Q: What is the target, and where is its site?

A: It is a PPM-type phosphatase domain-containing protein from Opitutae, possibly just one domain of it. The site spans a helical stretch, a neighbouring loop and nearby strands. All structures and binding effects here are model predictions, untested by any assay.

Q: The target sequence is: MFITAQAAYYCYRDRTFKLASAGHCPAFLSRPNESFPEQLNAEGLPLGIQSDYIYEERLFKLFEGDRLVFITDGIYGAENQAGEMLGLSGFARYLPQIWQGGFEEVPENALAVVATHAQGGASQDDKTLLALEVL

The starting binder, a nanobody, is: QVQLVESGGGLVQAGGSLRLSCAASGFTSSDIVVHWYRQAPGKEREWVAAIEWIDGSTHYADSVKGRFTISRDNAKNTVYLQMNSLKPEDTAVYYCNVEEFLSDDDWSNYWGQGTQVTVSS

Backbone model:
Amino acid sequence: MFITAQAAYYCYRDRTFKLASAGHCPAFLSRPNESFPEQLNAEGLPLGIQSDYIYEERLFKLFEGDRLVFITDGIYGAENQAGEMLGLSGFARYLPQIWQGGFEEVPENALAVVATHAQGGASQDDKTLLALEVL
Amino acid sequence: QVQLVESGGGLVQAGGSLRLSCAASGFTSSDIVVHWYRQAPGKEREWVAAIEWIDGSTHYADSVKGRFTISRDNAKNTVYLQMNSLKPEDTAVYYCNVEEFLSDDDWSNYWGQGTQVTVSS
């Protein structure tokens, strides 16, 4: 039995973002004036695979205007009628569209992207997205 | 080597039309998305429209829906942005951007040099 997890910490003092991951998918970082997200990742085994596994922290520098999106498998794992998952690349290609109109519209735009891919397929899988913007 | 060359910018009166072109070459992957972005002085770069290379699917920012049309000509490896009913707020440098997806977690993007569009009131 195993569980995927991700833990993040942001320090205002030095604008350092720390990330540790137990098998969870990468977060997406969009910088101002860049159209294309970076993947923020920290490698680690899922919880419950190896009891003495030591997780590394990965450090990233964030700047004013940086935007982060965290997603769960309910989003990238959403399937269309042909059974094809949206995928990480499938989600990433829509991030410009998702961020249009600013921070407040991100949840609605992201759900619209997932719904369009699923073509009305009614999955009860939880779809969790967390959006952050550095002020 | 990937090359992107924009053209078609210029000065136009409000209500007018303009067509931008992005000539693109050097791609080896068919999983490509071509975008148009714009940046007005002192503002962040703003996404405008996208076209999926394989199936021709198009997407538009809310601010340009119904006025702008993105299209492609595969024989010429060229993407067009037809801009109708132009407004002064459309004034910006317009950039062509190509996303090339190599795998589910490996992708690259490329930028053109930009072409100026100025809409006078």

How are candidates compared?

A: Each is built on the best design so far and judged against it. Numbering runs sequentially along each chain, with no antibody scheme.

Q: What does H35V do in the binder's CDR1?

A: The modelled interface deteriorates sharply. His35 rests against the target's helical Pro96, and with valine no reliable binding pose emerges. The shorter side chain may fail to reach the proline.

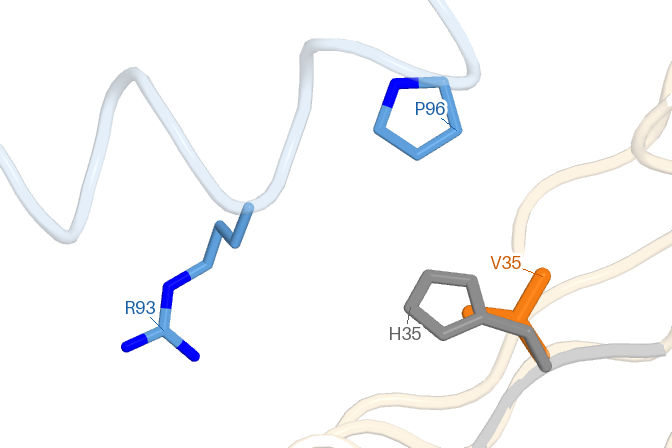
H35V overlaid on the earlier pose near Arg93 and Pro96, with the old side chain gray, the new one orange and target residues blue. Here and below, any dashes link polar atoms that lie close in one sampled model; the discussion ignores those that don't recur across predictions.

Q: And W107Y with N109M, both in CDR3?

A: This is a much poorer predicted binder, with no dependable pose. Trp107 lies against the target's Phe28, Phe36, Gln39, Ser89 and Ala92, while Asn109 meets Phe36. Tyrosine may cover that patch less fully, but either mutation could be responsible.

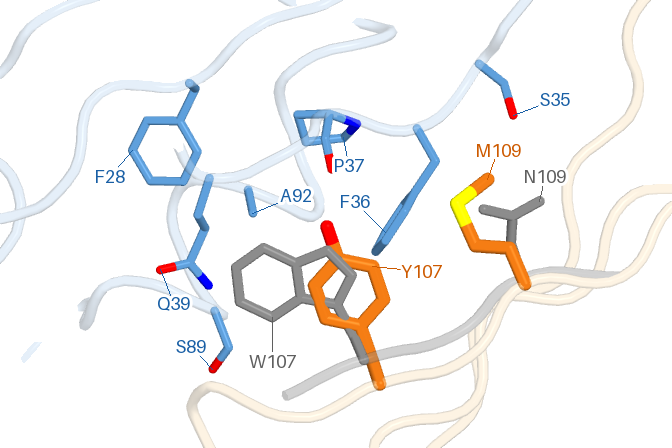
W107Y and N109M overlaid on the earlier pose, around target Phe28, Phe36, Gln39 and Ser89.

Q: How does S103D fare in CDR3?

A: Predicted binding is far poorer, and the model cannot settle on a placement. Ser103 only grazes the target's Ser89, so contacts do not explain this. Extra negative charge beside the binder's Asp104 might disturb the loop.

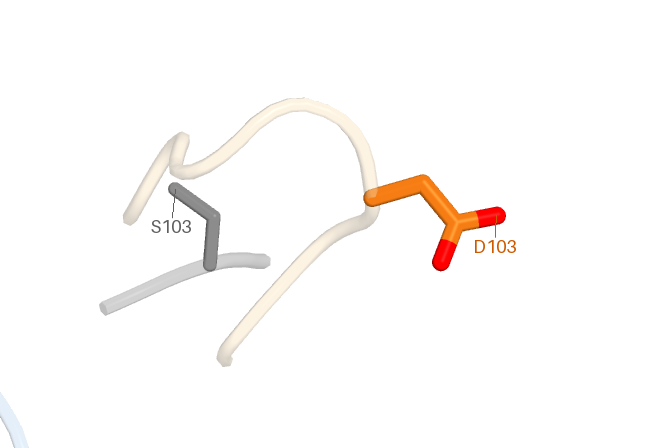
S103D overlaid on the earlier pose, with no target residue close enough to draw.

Q: What about D31E in CDR1 with S108K in CDR3?

A: The modelled interface deteriorates greatly, leaving no trustworthy pose. Asp31 forms a salt bridge with the target's Arg93, and Ser108 just brushes Phe36. Glutamate keeps the charge but lengthens its reach, while lysine adds a positive charge. Their effects cannot be separated.

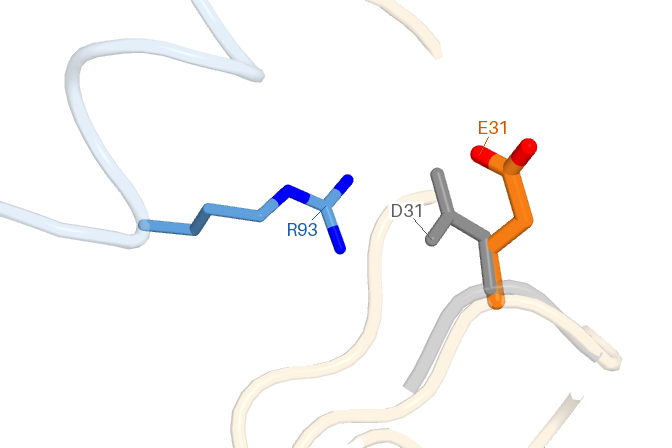
D31E overlaid on the earlier pose, beside target Arg93.

Q: Suppose V33I in CDR1 is paired with D104G in CDR3?

A: That candidate is a far poorer predicted binder, and its placement is uncertain. Val33 sits against the target's Arg93. Asp104 contacts Gly87 and Leu88 and hydrogen-bonds to Ser89 and the backbone of Leu88 and Ser89. Glycine cannot make side-chain bonds, though the bulkier isoleucine could also be to blame.

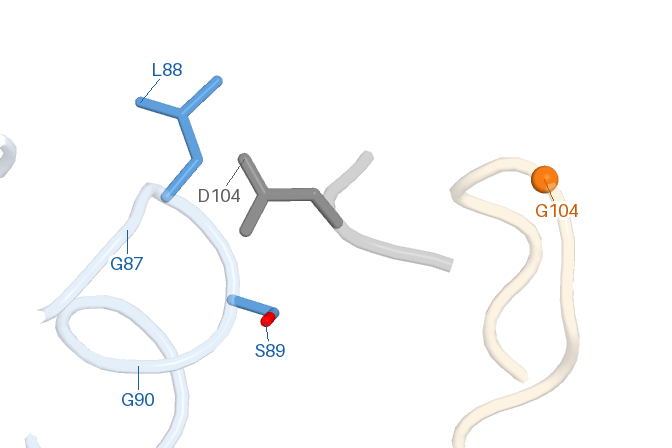
D104G overlaid on the earlier pose, by target Gly87, Leu88, Ser89 and Gly90.

Q: What happens with F101G in CDR3?

A: The modelled interface deteriorates severely. Phe101 lies on Ser89 and Arg93 of the target helix, whereas the glycine version finds no convincing pose. Removing the ring probably leaves a gap and loosens the loop.

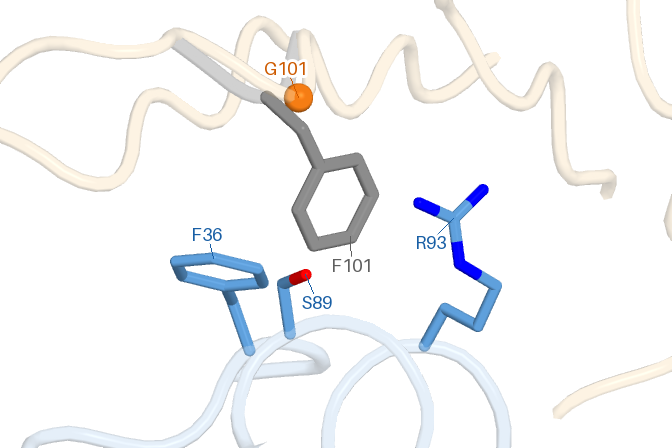
F101G overlaid on the earlier pose, near target Phe36, Ser89 and Arg93.

Q: And N109G, also in CDR3?

A: The modelled interface improves, making this the best design so far. Asn109 leans on the target's Phe36, while Gly109 instead makes a backbone hydrogen bond to Ser35. Dropping the side chain may let the two loops fit more closely.

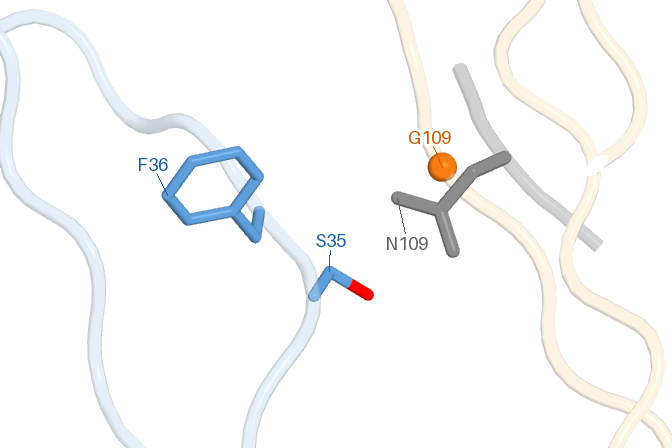
N109G beside target Ser35 and Phe36.

Q: What comes of D31G together with F101W?

A: It is a much poorer predicted binder, lacking a credible pose. Glycine cannot keep Asp31's salt bridge to the target's Arg93, and tryptophan may be too large for Phe101's place against Ser89 and Arg93. Either could account for the loss.

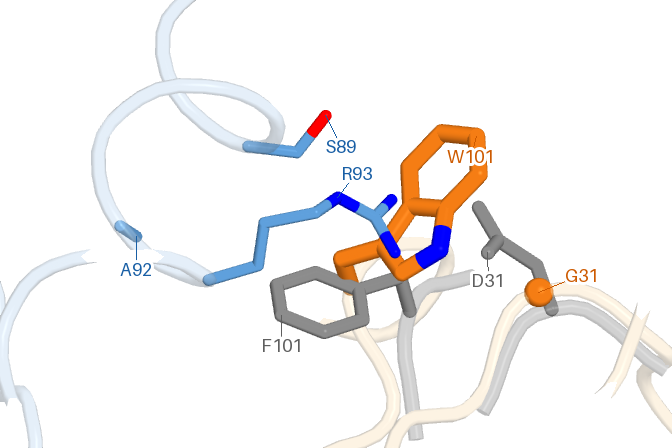
F101W and D31G overlaid on the earlier pose, near target Ser89, Ala92 and Arg93.

Q: How about D31E with H59V in CDR2?

A: Again the modelled interface deteriorates sharply, and no pose is reliable. His59 touches and hydrogen-bonds to the target's Gln97, and valine's side chain cannot form that bond. Asp31's salt bridge to Arg93 may suffer too, so the cause is unresolved.

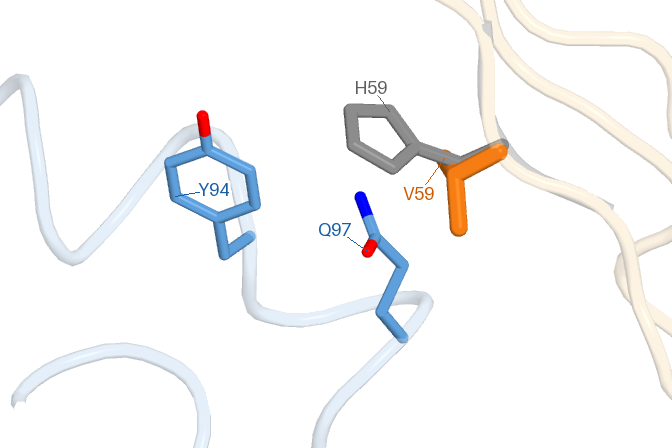
H59V overlaid on the earlier pose, near target Tyr94 and Gln97.

Q: And H59W with S108Y?

A: The pair gives a better predicted binder, and both mutations join Gly109 in the best design so far. Trp59 keeps histidine's hydrogen bond and contact with the target's Gln97 and also reaches Tyr94. Tyr108 skims Phe36, where serine has no consistent contact. The broader ring at 59 is a plausible cause, but neither mutation appears alone.

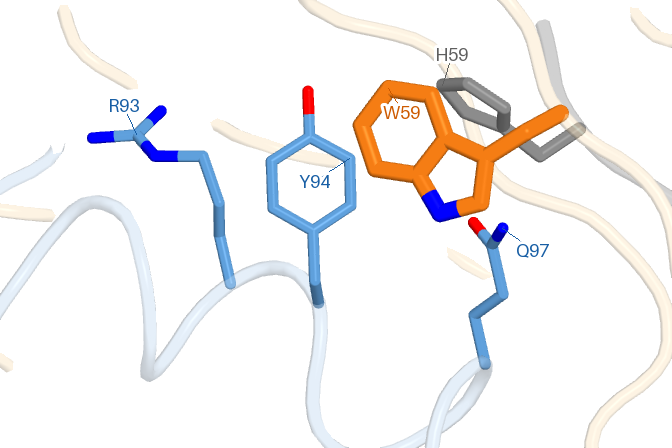
H59W beside target Arg93, Tyr94 and Gln97.

Q: What does G109D do?

A: Predicted binding becomes far poorer, with no secure placement. In the best design so far, Gly109 lightly touches the target's Ser35 and Phe36. Aspartate may crowd that loop, and its charge may be unwelcome near the target's Glu34.

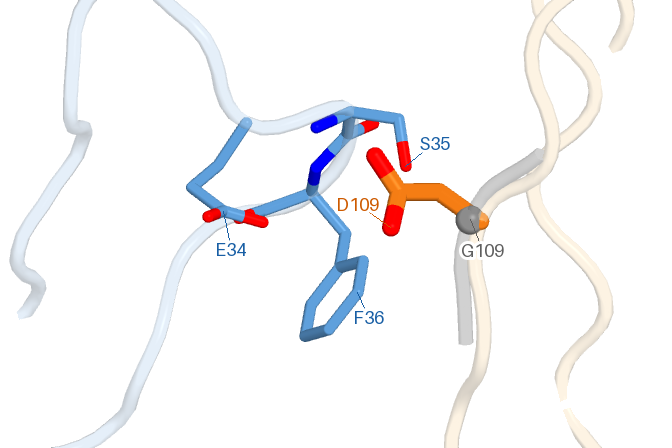
G109D overlaid on the earlier pose, by target Glu34, Ser35 and Phe36.

Q: How does S103W turn out?

A: The modelled interface deteriorates greatly, and the pose is unresolved. Ser103's faint contact with the target's Ser89 explains little. Since aspartate also fares badly, serine may help shape CDR3 itself.

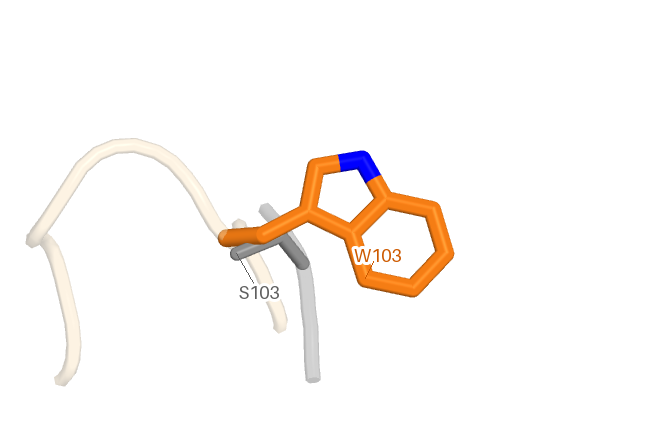
S103W overlaid on the earlier pose, with no target residue near enough to show.

Q: What about G109A?

A: It is a poorer predicted binder, though the drop is smaller than with aspartate. Alanine presses on the target's Ser35 and Phe36, which glycine only brushes, so more contact need not help. The position may favor glycine's small size or its backbone freedom.

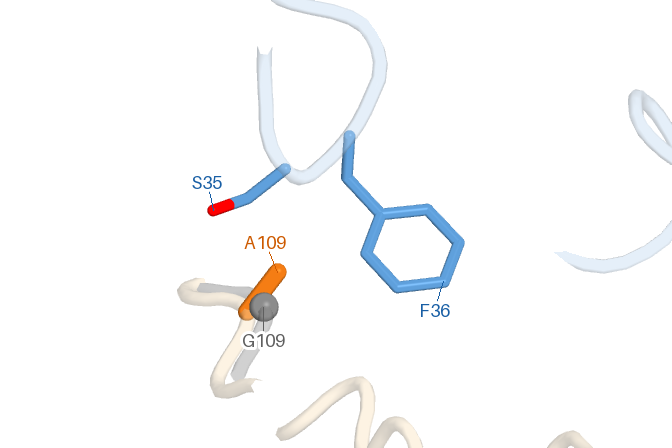
G109A beside target Ser35 and Phe36.

Q: And V33I by itself?

A: The modelled interface deteriorates steeply. Val33 lies against the target's Arg93, but Ile33 meets Tyr94 instead, and the binder's Glu52 gains a hydrogen bond to Tyr94. The extra carbon seems to shift the fit along the helix. The earlier loss with D104G therefore cannot be pinned on removing Asp104.

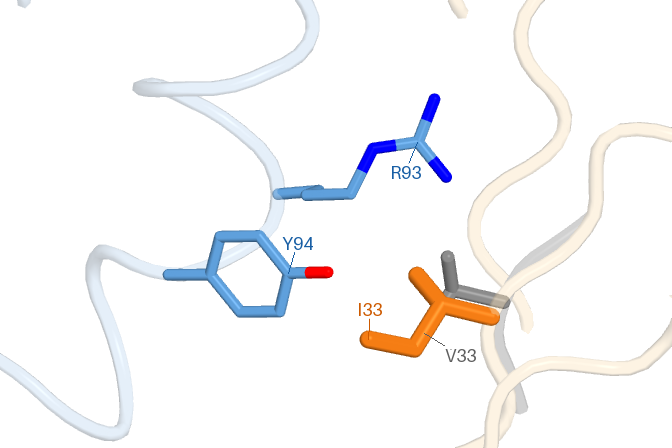
V33I beside target Arg93 and Tyr94.

Q: What does E99M do in CDR3?

A: The result is a better predicted binder and becomes the best design so far. Glu99 only skirts the target's Ser35, Phe36, Pro37, Ala92 and Arg93, whereas Met99 nestles against all of these but Ser35. A flexible, uncharged side chain probably suits this largely nonpolar patch between loop and helix better than a carboxylate does.

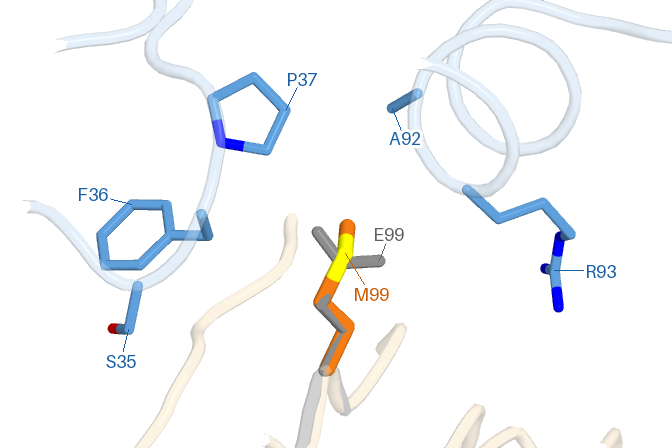
E99M among target Ser35, Phe36, Pro37, Ala92 and Arg93.

Q: Which design is best overall?

A: The one carrying H59W, E99M, S108Y and N109G. It is a far better predicted binder than the start, though its modelled interface is only moderately certain.

Its sequence is: QVQLVESGGGLVQAGGSLRLSCAASGFTSSDIVVHWYRQAPGKEREWVAAIEWIDGSTWYADSVKGRFTISRDNAKNTVYLQMNSLKPEDTAVYYCNVMEFLSDDDWYGYWGQGTQVTVSS

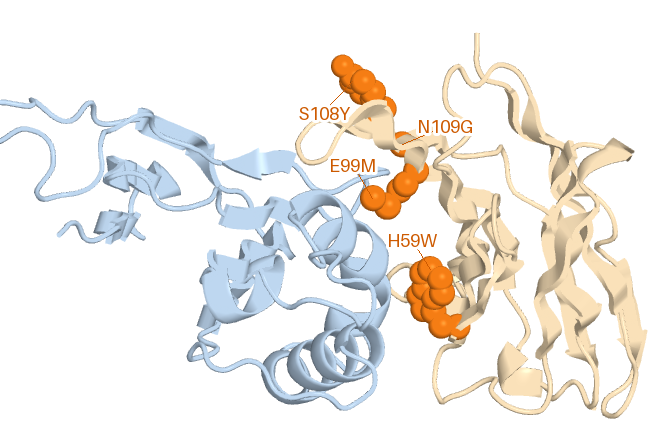
The final complex, with the target pale blue, the binder pale orange and side chains differing from the start as orange spheres.

Q: What does this target want from a binder?

A: Along the target helix, the predictions favor surrounding Arg93 with the binder's acidic Asp31 and Glu52, compact Val33 and aromatic Phe101. Farther along, His35 and framework Tyr37 and Trp47 cover the target's Pro96, while Trp59 offers Tyr94 and Gln97 a broad ring that can hydrogen-bond. At the helix's start, the binder's Asp104 bonds to Leu88 and Ser89.

Toward the target loop, they favor nonpolar Met99 and large, aromatic Trp107 against Phe36 and Ala92, with Gly109 offering its backbone to Ser35. Support for Asp31, Trp59, Asp104 and Trp107 rests on contacts and paired mutations, and Glu52, Tyr37 and Trp47 are never varied.

On the binder, the predictions argue against enlarging Val33, shortening His35 to valine, stripping Phe101 of its ring, putting aspartate or tryptophan at 103, or adding a side chain to Gly109.